# An antibody Fv against a Branchiibius polyketide cyclase

An aspartate stands out on one β-strand of this polyketide cyclase from Branchiibius, with several side chains of the starting antibody gathered around it. Nearby lie more strands, a short helix and an acidic loop.

Target sequence, possibly a single domain: MVTTERTFRVNVPVERARAYLRDFANAIDWDPGTVSCVQQDDGPIAQGTKWDNVSEVFGRKTDLTYELTRDDPQRIIFKGTNKTATSIDDITLTEIGDGALDLRYRSEVTFNGIAKVASPFLKVAFTKIAAEMERDMPGIIEQKA

Starting Fv: VH: QVQLVQSGAEVKKPGSSVKVSCKASGGSSNNLAISWVRQAPGQGLEWMGWILPSNGATNYAQKFQGRVIITADESSNTAYMELNSLKSEDTAVYYCAKFYVFTRYISSITYVTPPRIWGQGTMVTVSS VL: DIVLTQTPLSLPVSLGDQASISCRSSQSLRYSEDSDLLHWYLQKPGQSPKLLIYKASKRYSGVPDRFSGSGSGTDFTLKISRVEAEDLGVYFCSQNTPDYPITFGAGTKLELK

Folding the sequences together gives this model.
């Protein structure tokens, strides 16, 4: 299992950030690893909504199905699965006041089979991605939310 | 939820032009594309081109390059396909269809979804 | 251009039969480690095409589970476990590989004997 966690300040109200982040199709804006992310149905977003996600790491494309598994005012959890991996993206939004929040982004990726062997190398790559997200997500959310 | 409604049937003379409209209802996004596909009577489906309404970018099938113009009016959520210099073999049902196009770097297409919502079709008949 | 060859072009059936339709691509449609960009449509008489199966094996929303898709690379199959009257029409495979024109198979007409 590879884990990363970053906490950073975002200068928008929690409700606006949540509305933007709970739509996982928007991951194309803020996740460097996302190639495409399309909601499977055409309905409103709710707990259980699924997205077809294509991700790329080290030049290799993989498909994952992401599901919104927790859809609370201050906590959003997405679970991505395919045959080789499970990804949990756990987002906590803590109101600071004055139209600002602290965003905690925890990523947990579990590999099965042969993919387990690459875990130490993948830790370095995912740590870099987490740092890029910490750097860039505040501006993206402030612009788009 | 999302629907594509096309303009009505048209009868045209050889050498003229036709412009078919396709109005979308429902949401849109920067990756949303409108494709045009035609089907001659008793024949298969033939892709003509697509447009990204958000920025006006187009991609045309080589067979139609120079004869087809695909445009979009984002304020009305309407895409248009204009086919010039009509011939009798252009007699067909013309469909619009919604799909998504994803790009990375400078206009490098990385993924295209299948068209999942189609308009009702517009019959264009070209006869003397 | 990527050529899709469907077989058979006509498939007479009785209601309740199992039906199987093949699509072969002139080159690999492999997109990722997990997916191929091959899709299946049904066009009923007088109607626009409707998406049934995408990425070779995924059922589109609202499509009954009697429809299933399989295959990878260049060879793909659509199966209907028990044909119903509403399933009659023309089935098309389609591919949308990046950097290539979108193409369709010629169609397979599923019709009553």
């Amino acid at each position: 299992m590879v884990t990363t966690e970053r906490t950073f300040r975002v200068n928008v109200p929690v409700e606006r950030a949540r509305a933007y982040l709970r739509d996982f199709a928007n991951a194309i804006d803020w996740d460097p690893g996302t190639v495409s992310c399309v909601q499977q149905d055409d309905g409103p977003i709710a707990q259980g909504t699924k997205w077809d996600n294509v991700s790329e790491v080290f030049g290799r494309k993989t498909d994952l199905t992401y599901e919104l598994t927790r859809d609370d005012p201050q906590r959003i959890i997405f679970k991505g699965t395919n045959k080789t991996a499970t990804s949990i993206d756990d987002i906590t939004l803590t109101e600071i006041g004055d139209g600002a929040l602290d965003l905690r982004y925890r990523s947990e990726v579990t590999f099965n089979g042969i993919a387990k062997v690459a875990s130490p190398f993948l830790k370095v790559a995912f740590t870099k991605i987490a740092a890029e997200m910490e750097r860039d997500m505040p501006g993206i959310i402030e612009q788009k939310a | 939820q999302v629907q594509l409604v096309q303009s009505g049937a048209e009868v045209k003379k050889p050498g003229s032009s036709v412009k078919v409209s396709c109005k979308a209802s429902g949401g849109s996004s920067n990756n949303l594309a409108i494709s045009w596909v035609r089907q001659a009577p008793g024949q298969g489906l033939e892709w003509m081109g697509w447009i990204l309404p958000s920025n006006g970018a187009t991609n045309y099938a080589q067979k139609f390059q120079g004869r087809v113009i695909i445009t979009a009016d984002e304020s009305s959520n309407t895409a248009y396909m204009e086919l010039n210099s009509l011939k009798s073999e252009d007699t067909a049902v013309y469909y619009c269809a919604k799909f998504y196009v994803f790009t990375r770097y400078i206009s490098s297409i990385t993924y295209v979804t299948p068209p999942r919502i189609w308009g009702q079709g517009t019959m264009v008949t070209v006869s003397s | 251009d990527i050529v899709l060859t469907q077989t058979p072009l006509s498939l007479p059936v009785s209601l309740g039969d199992q039906a199987s339709i093949s699509c072969r691509s002139s080159q690999s449609l492999r997109y990722s480690e997990d997916s191929d960009l091959l899709h299946w449509y049904l066009q009923k008489p007088g109607q626009s095409p409707k998406l049934l199966i995408y990425k070779a094996s995924k059922r589109y929303s609202g499509v009954p589970d009697r429809f299933s898709g399989s295959g990878s690379g260049t060879d793909f199959t659509l199966k209907i476990s028990r044909v119903e009257a509403e399933d009659l029409g023309v089935y098309f495979c389609s591919q949308n590989t990046p950097d290539y024109p979108i193409t369709f198979g010629a169609g397979t007409k599923l019709e009553l004997k």

Every structure and outcome here comes from computational prediction, and none from the bench. Numbering is sequential along each chain. Antibody residues carry VH or VL, and unprefixed residues belong to the target.

That aspartate is D63, approached by VL CDR1 and CDR2, while VH CDR3 lies across S36 and V38 and reaches D42. Each variant is built on and compared with the incumbent, the best design so far.

## VH CDR3 and its neighbours

We begin with VH R104K+T110S. VH R104 hydrogen-bonds to the backbone of P32 and T34 and pairs with E56, while VH T110 grazes V35. The pair is likely neutral for binding, so the incumbent stays. The lysine finds the backbone of D31 and T34 and rests against T34 and V35, perhaps making up for the lost salt bridge. The serine still only grazes V35.

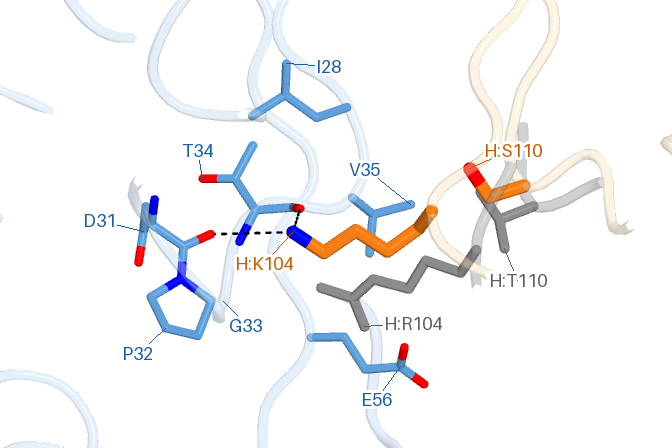
VH R104K+T110S near D31, P32, T34, V35 and E56, with old side chains gray, new ones orange and target residues blue. Throughout, dashed lines are the polar contacts of just the one model drawn; only those that persist from model to model count as bonds in the text.

Next is VH T113Y + VL Y54F+K55L. VH T113 brushes V38, VL Y54 lies against D52 and hydrogen-bonds to it, and VL K55 pairs with D63. This variant shows much poorer predicted binding. The new tyrosine reaches V38 and D52, but the phenylalanine cannot hydrogen-bond and the leucine loses touch with the target. Stripping polar partners from the aspartates is a plausible cost, even with VL K58 stepping in at D63.

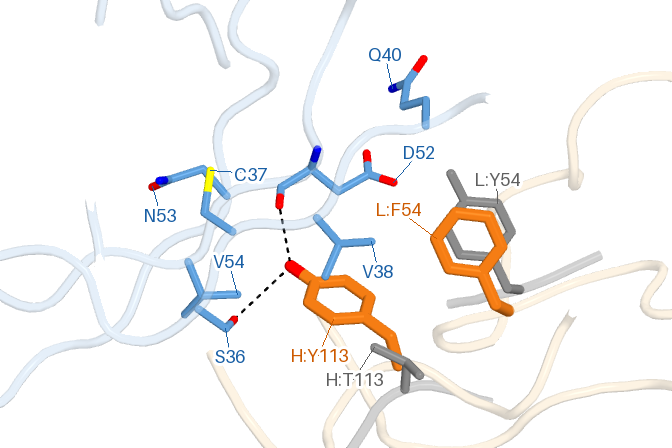
VH T113Y and VL Y54F near V38, D52 and V54.

VH F102Y+T110R + VL S32P alters both chains again. VH F102 sits against I28, S36 and V38, VH T110 grazes V35, and VL S32 touches K61 and hydrogen-bonds to D63. Afterwards the predicted affinity is far lower, and the complex cannot be placed reliably. Proline removes a hydroxyl and constrains the loop, but any of the three mutations could be responsible.

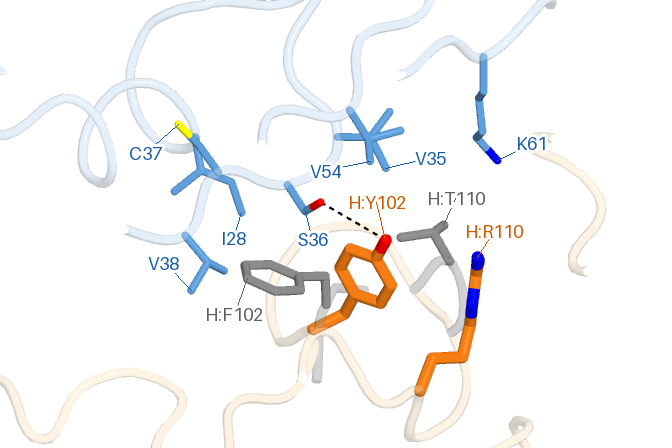
VH F102Y+T110R near I28, V35, S36 and V38.

VH S28N changes a CDR1 residue with no lasting target contact. It is likely neutral for binding and is not kept. The asparagine makes no lasting contact either, as expected outside the interface.

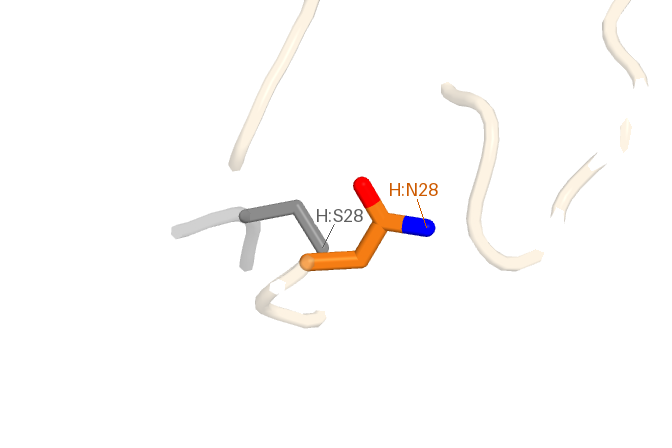
VH S28N, with no target residue close enough to draw.

## VL CDR1 and the D63 strand

VL S32T adds a methyl group to the serine that touches K61 and hydrogen-bonds to D63. The variant shows better predicted binding and becomes the incumbent. Threonine keeps the hydrogen bond and also nestles against D63, probably fitting more snugly. Its neighbour VL D34 gives up a backbone hydrogen bond but no longer crowds the like charge of D63, which may help too.

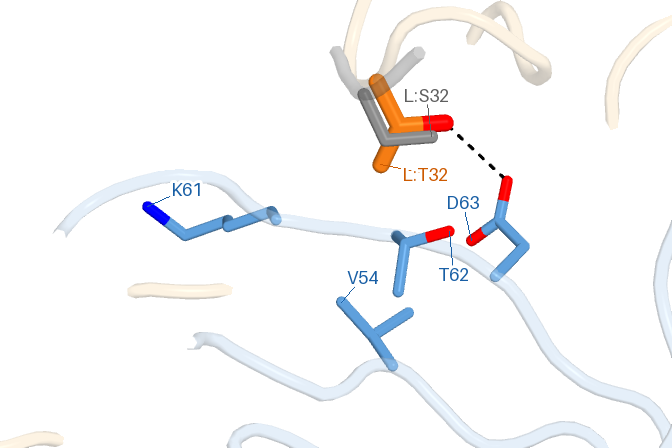
VL S32T beside V54, K61, T62 and D63.

VL S35F replaces another serine that hydrogen-bonds to D63. The modelled affinity is lower. The ring lies against V54 and D63, but the serine's bond is gone, and VL T32 loses its hold on D63 as well. This carboxylate seems better served by small hydroxyls than by hydrophobic bulk.

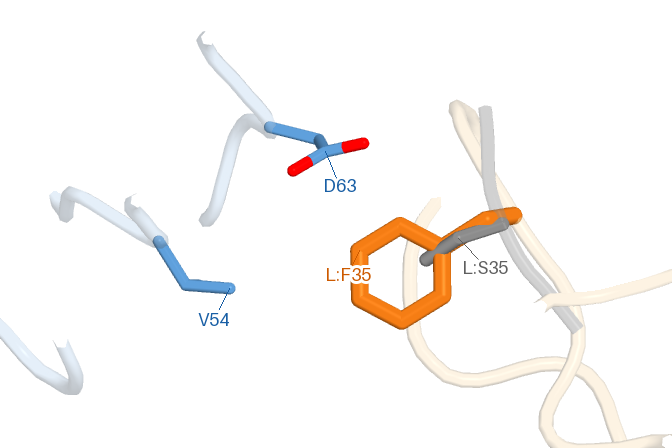
VL S35F beside V54 and D63.

In VL Y31E+T32Y+Y54S, the outgoing residues are VL Y31, against V54 and K61, VL T32, on K61 and D63, and VL Y54, bonded to D52. The combination is likely very detrimental to binding, and no trustworthy arrangement of the complex emerges. Losing both original rings and enlarging the threonine may simply disturb too much at once.

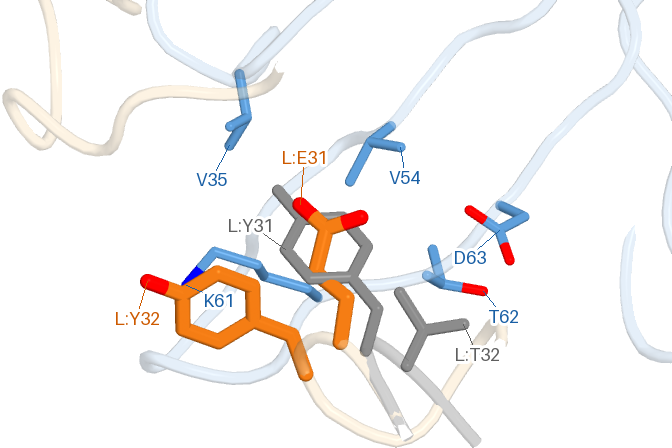
VL T32Y and Y31E, laid onto the incumbent's pose, near V54, K61 and D63.

## The helix, the acidic loop and the strand between

VH N30K+I117N touches opposite edges of the site. VH N30 just brushes K144, and VH I117 leans on D42. The variant shows better predicted binding and takes over as incumbent. The lysine reaches the helix, lying along A25 and N26, hydrogen-bonding to N26 and pairing with D29, although it also nears the like charge of K144. The asparagine hydrogen-bonds to D42. Each gives an aspartate a suitable partner, so either or both could account for the gain.

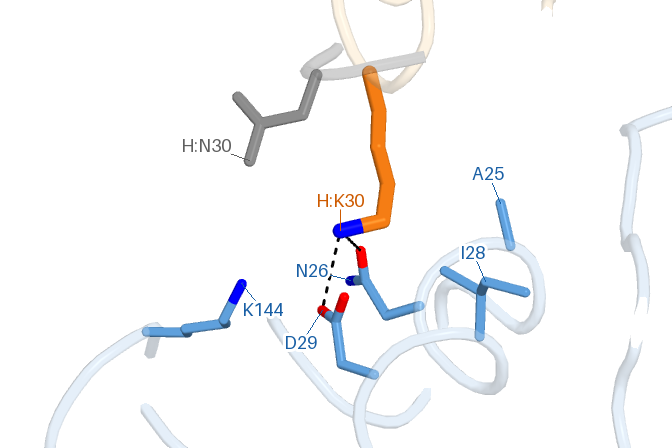
VH N30K near A25, N26, D29 and K144.

VH F102L replaces the ring resting on I28, S36 and V38. The predicted affinity drops. Leucine only skims I28 and V35, and VH Y111 loses contact with S36. Hydrophobicity alone appears insufficient here, since the patch seems to need the ring's reach and flat face.

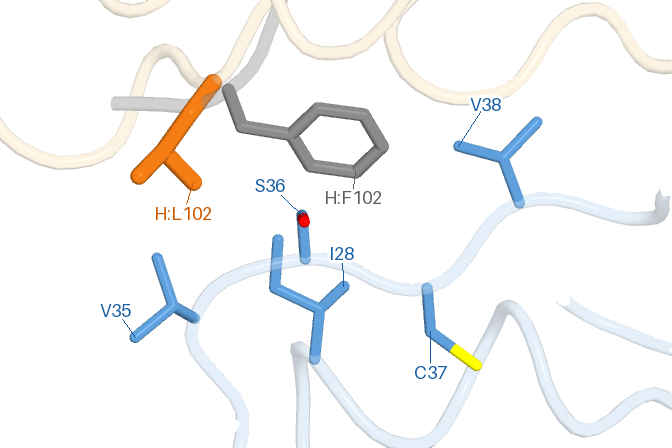
VH F102L near I28, V35, S36 and V38.

Then comes VH R116H + VL T32N. VH R116 pairs with D42 and bonds to the backbone of Q39 and D41, while VL T32 holds K61 and D63. Together they are likely to be strongly detrimental. The shorter, mostly neutral histidine makes no lasting contact, and the bond from VH N117 to D42 also goes. VL N32 still hydrogen-bonds to D63 but fits against it less closely. I suspect the lost arginine most, though it is never changed alone.

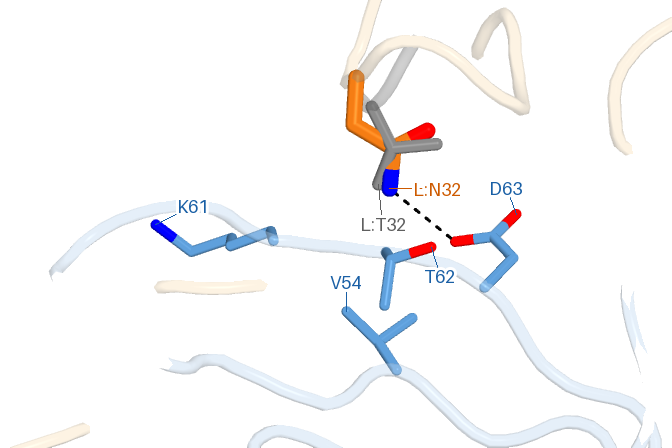
VL T32N beside V54, K61, T62 and D63.

VH T113S + VL Y60F+S61G trims three side chains. VH T113 now rests on V38, VL Y60 hydrogen-bonds to D42, and VL S61 touches D41. This variant shows better computed binding and is the new incumbent. Yet the serine and glycine make no lasting contact, and the phenylalanine merely grazes Q40. Elsewhere, VL D34 gains a salt bridge with K83. The Fv may settle a little differently, but the local contacts do not explain the gain.

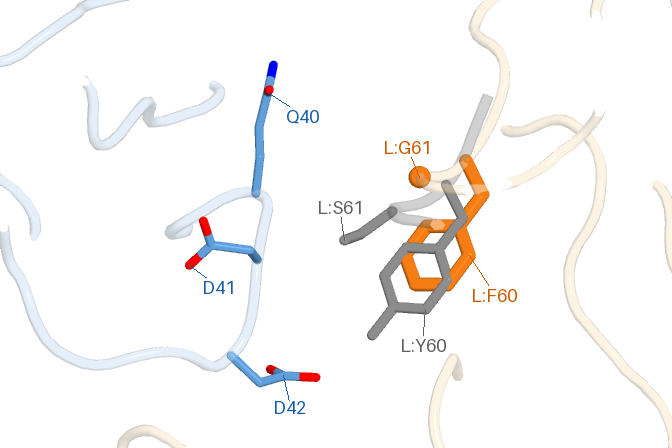
VL Y60F+S61G near Q40, D41 and D42.

## Aromatic and polar contacts across both chains

VH F102Y + VL E33W changes the ring on I28, S36 and V38 and the glutamate paired with R60. The predicted affinity is then far lower. The tyrosine keeps the ring's contacts and bonds to the backbone of C37, while the tryptophan lies against R60 without a salt bridge. The links from VL D34 to K83 and from VH K30 to N26 weaken or vanish. Added bulk may shift the fit, but the two mutations cannot be separated.

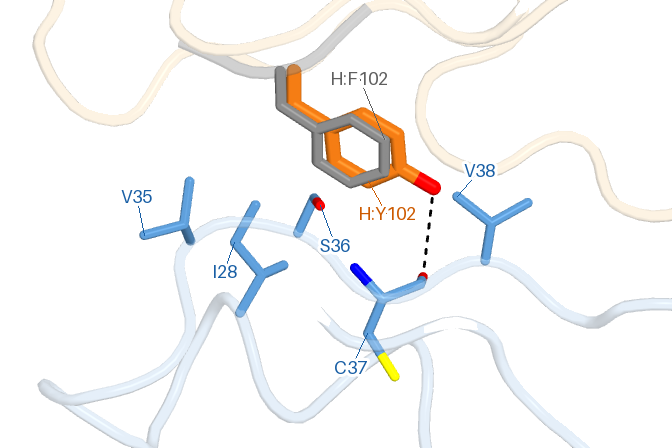
VH F102Y near I28, S36, C37 and V38.

VL Y31Q removes the ring that covers V54 and K61. It is likely detrimental to binding. Glutamine hardly reaches V54, and the bridge from VL D34 to K83 is lost. A broad aromatic face presumably suits the valine and the lysine's aliphatic stem better than a flexible amide does.

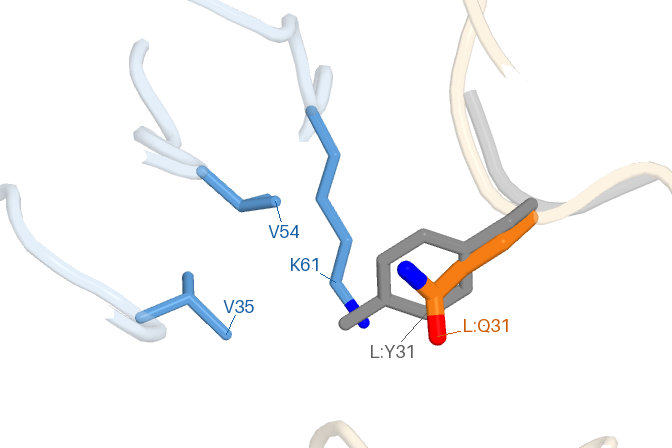
VL Y31Q near V35, V54 and K61.

VH K30N+T110P+N117I restores two starting residues and puts proline in CDR3. VH K30 holds the helix at A25, N26 and D29, VH T110 grazes V35, and VH N117 bonds to D42. The variant shows much poorer predicted binding. The helix contacts disappear, the isoleucine only leans on D42, and the proline makes no lasting contact. This agrees with the earlier gain from VH N30K+I117N, though the proline may add its own penalty.

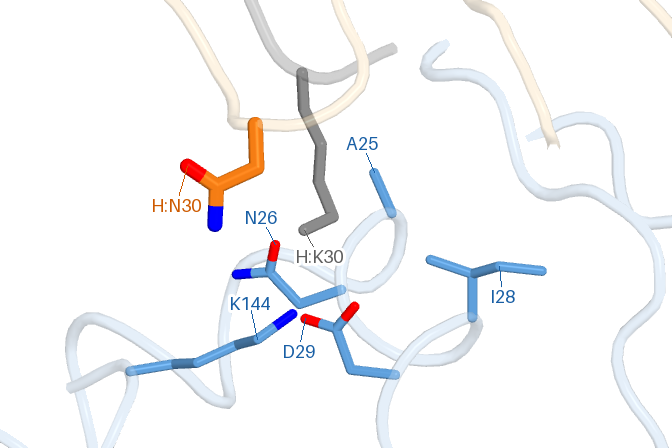
VH K30N near A25, N26, D29 and K144.

## VL CDR1 from R60 to K83

VL E33A truncates the glutamate paired with R60. The modelled affinity is about the same, and the incumbent stays. Alanine merely brushes K61, while VH R104 picks up E56. The R60 bridge appears dispensable, perhaps because it is exposed to solvent or because the new pair offsets it.

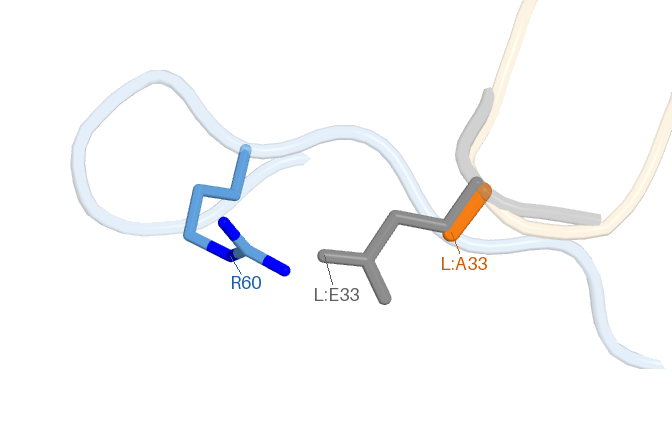
VL E33A beside R60.

VL T32I replaces the threonine that now lies along K61, T62 and D63 and hydrogen-bonds to D63. It is likely detrimental to binding. Isoleucine touches the same residues but cannot make the hydrogen bond. Taken with VL S32T, this suggests that the hydroxyl and the branched shape both matter.

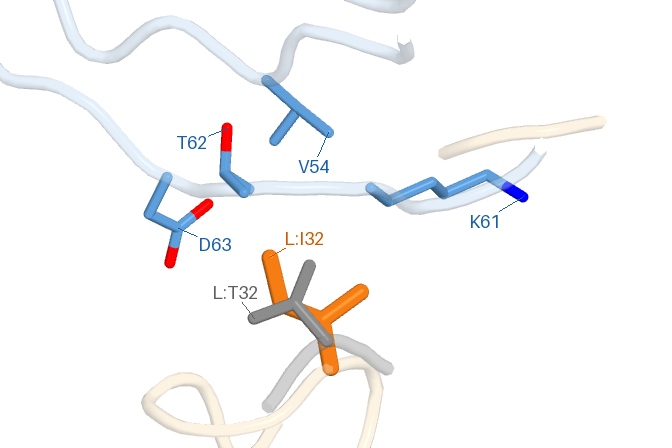
VL T32I beside K61, T62 and D63.

In VL D34E+S35G, the outgoing aspartate pairs with K83 and the serine bonds to D63. The variant shows far poorer predicted binding. The longer glutamate leaves K83 and bonds to T62, N82 and the D63 backbone, bringing its charge close to that of D63. Glycine scarcely contacts D63. Replacing a hydrogen-bond donor beside that carboxylate with repulsion probably outweighs the new contacts.

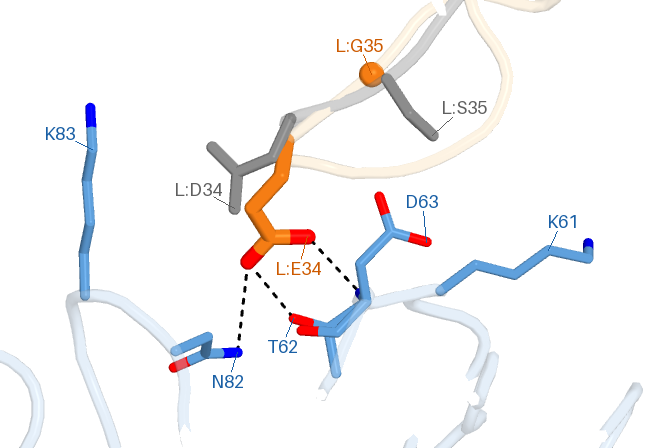
VL D34E+S35G near T62, D63, N82 and K83.

## What the target asks of a binder

The best design carries VH N30K+T113S+I117N and VL S32T+Y60F+S61G. It is predicted to bind far better than the starting Fv, with a confidently modelled interface.

Final Fv: VH: QVQLVQSGAEVKKPGSSVKVSCKASGGSSKNLAISWVRQAPGQGLEWMGWILPSNGATNYAQKFQGRVIITADESSNTAYMELNSLKSEDTAVYYCAKFYVFTRYISSITYVSPPRNWGQGTMVTVSS VL: DIVLTQTPLSLPVSLGDQASISCRSSQSLRYTEDSDLLHWYLQKPGQSPKLLIYKASKRFGGVPDRFSGSGSGTDFTLKISRVEAEDLGVYFCSQNTPDYPITFGAGTKLELK

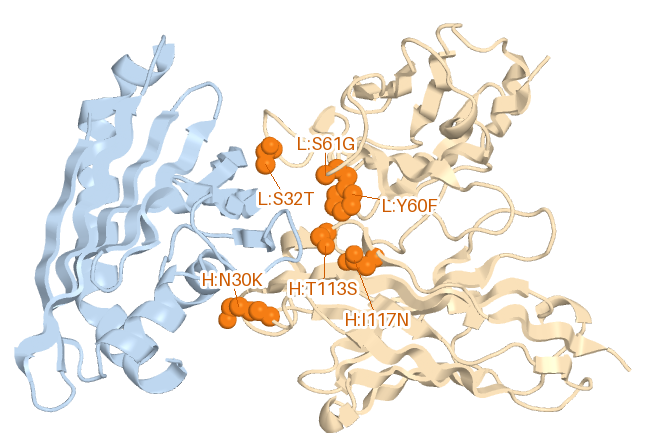
The final complex, with the target pale blue, the Fv pale orange and side chains that differ from the start as orange spheres.

The predictions favor polar partners for the target's aspartates. D63 takes small hydroxyls from VL T32 and VL S35, with a positive charge from VL K55. D52 takes VL Y54 and VL K58, D42 takes VH R116 and VH N117, and D29 takes VH K30. The evidence is most direct at VL 32 and 35, where single mutations test it.

Between these anchors, the predictions favor aromatic rings: VH F102 over I28, S36 and V38, and VL Y31 over V54 and K61. VL E33 can shrink to alanine, and VH 28 tolerates asparagine.

They disfavor shrinking those rings, exchanging the hydroxyls at D63 for hydrophobic groups and, less certainly, bringing negative charge close to D63. Tyrosine at VH 102 also deserves caution, although it only appears alongside other mutations. Throughout, matching the local chemistry seems to matter more than adding contacts.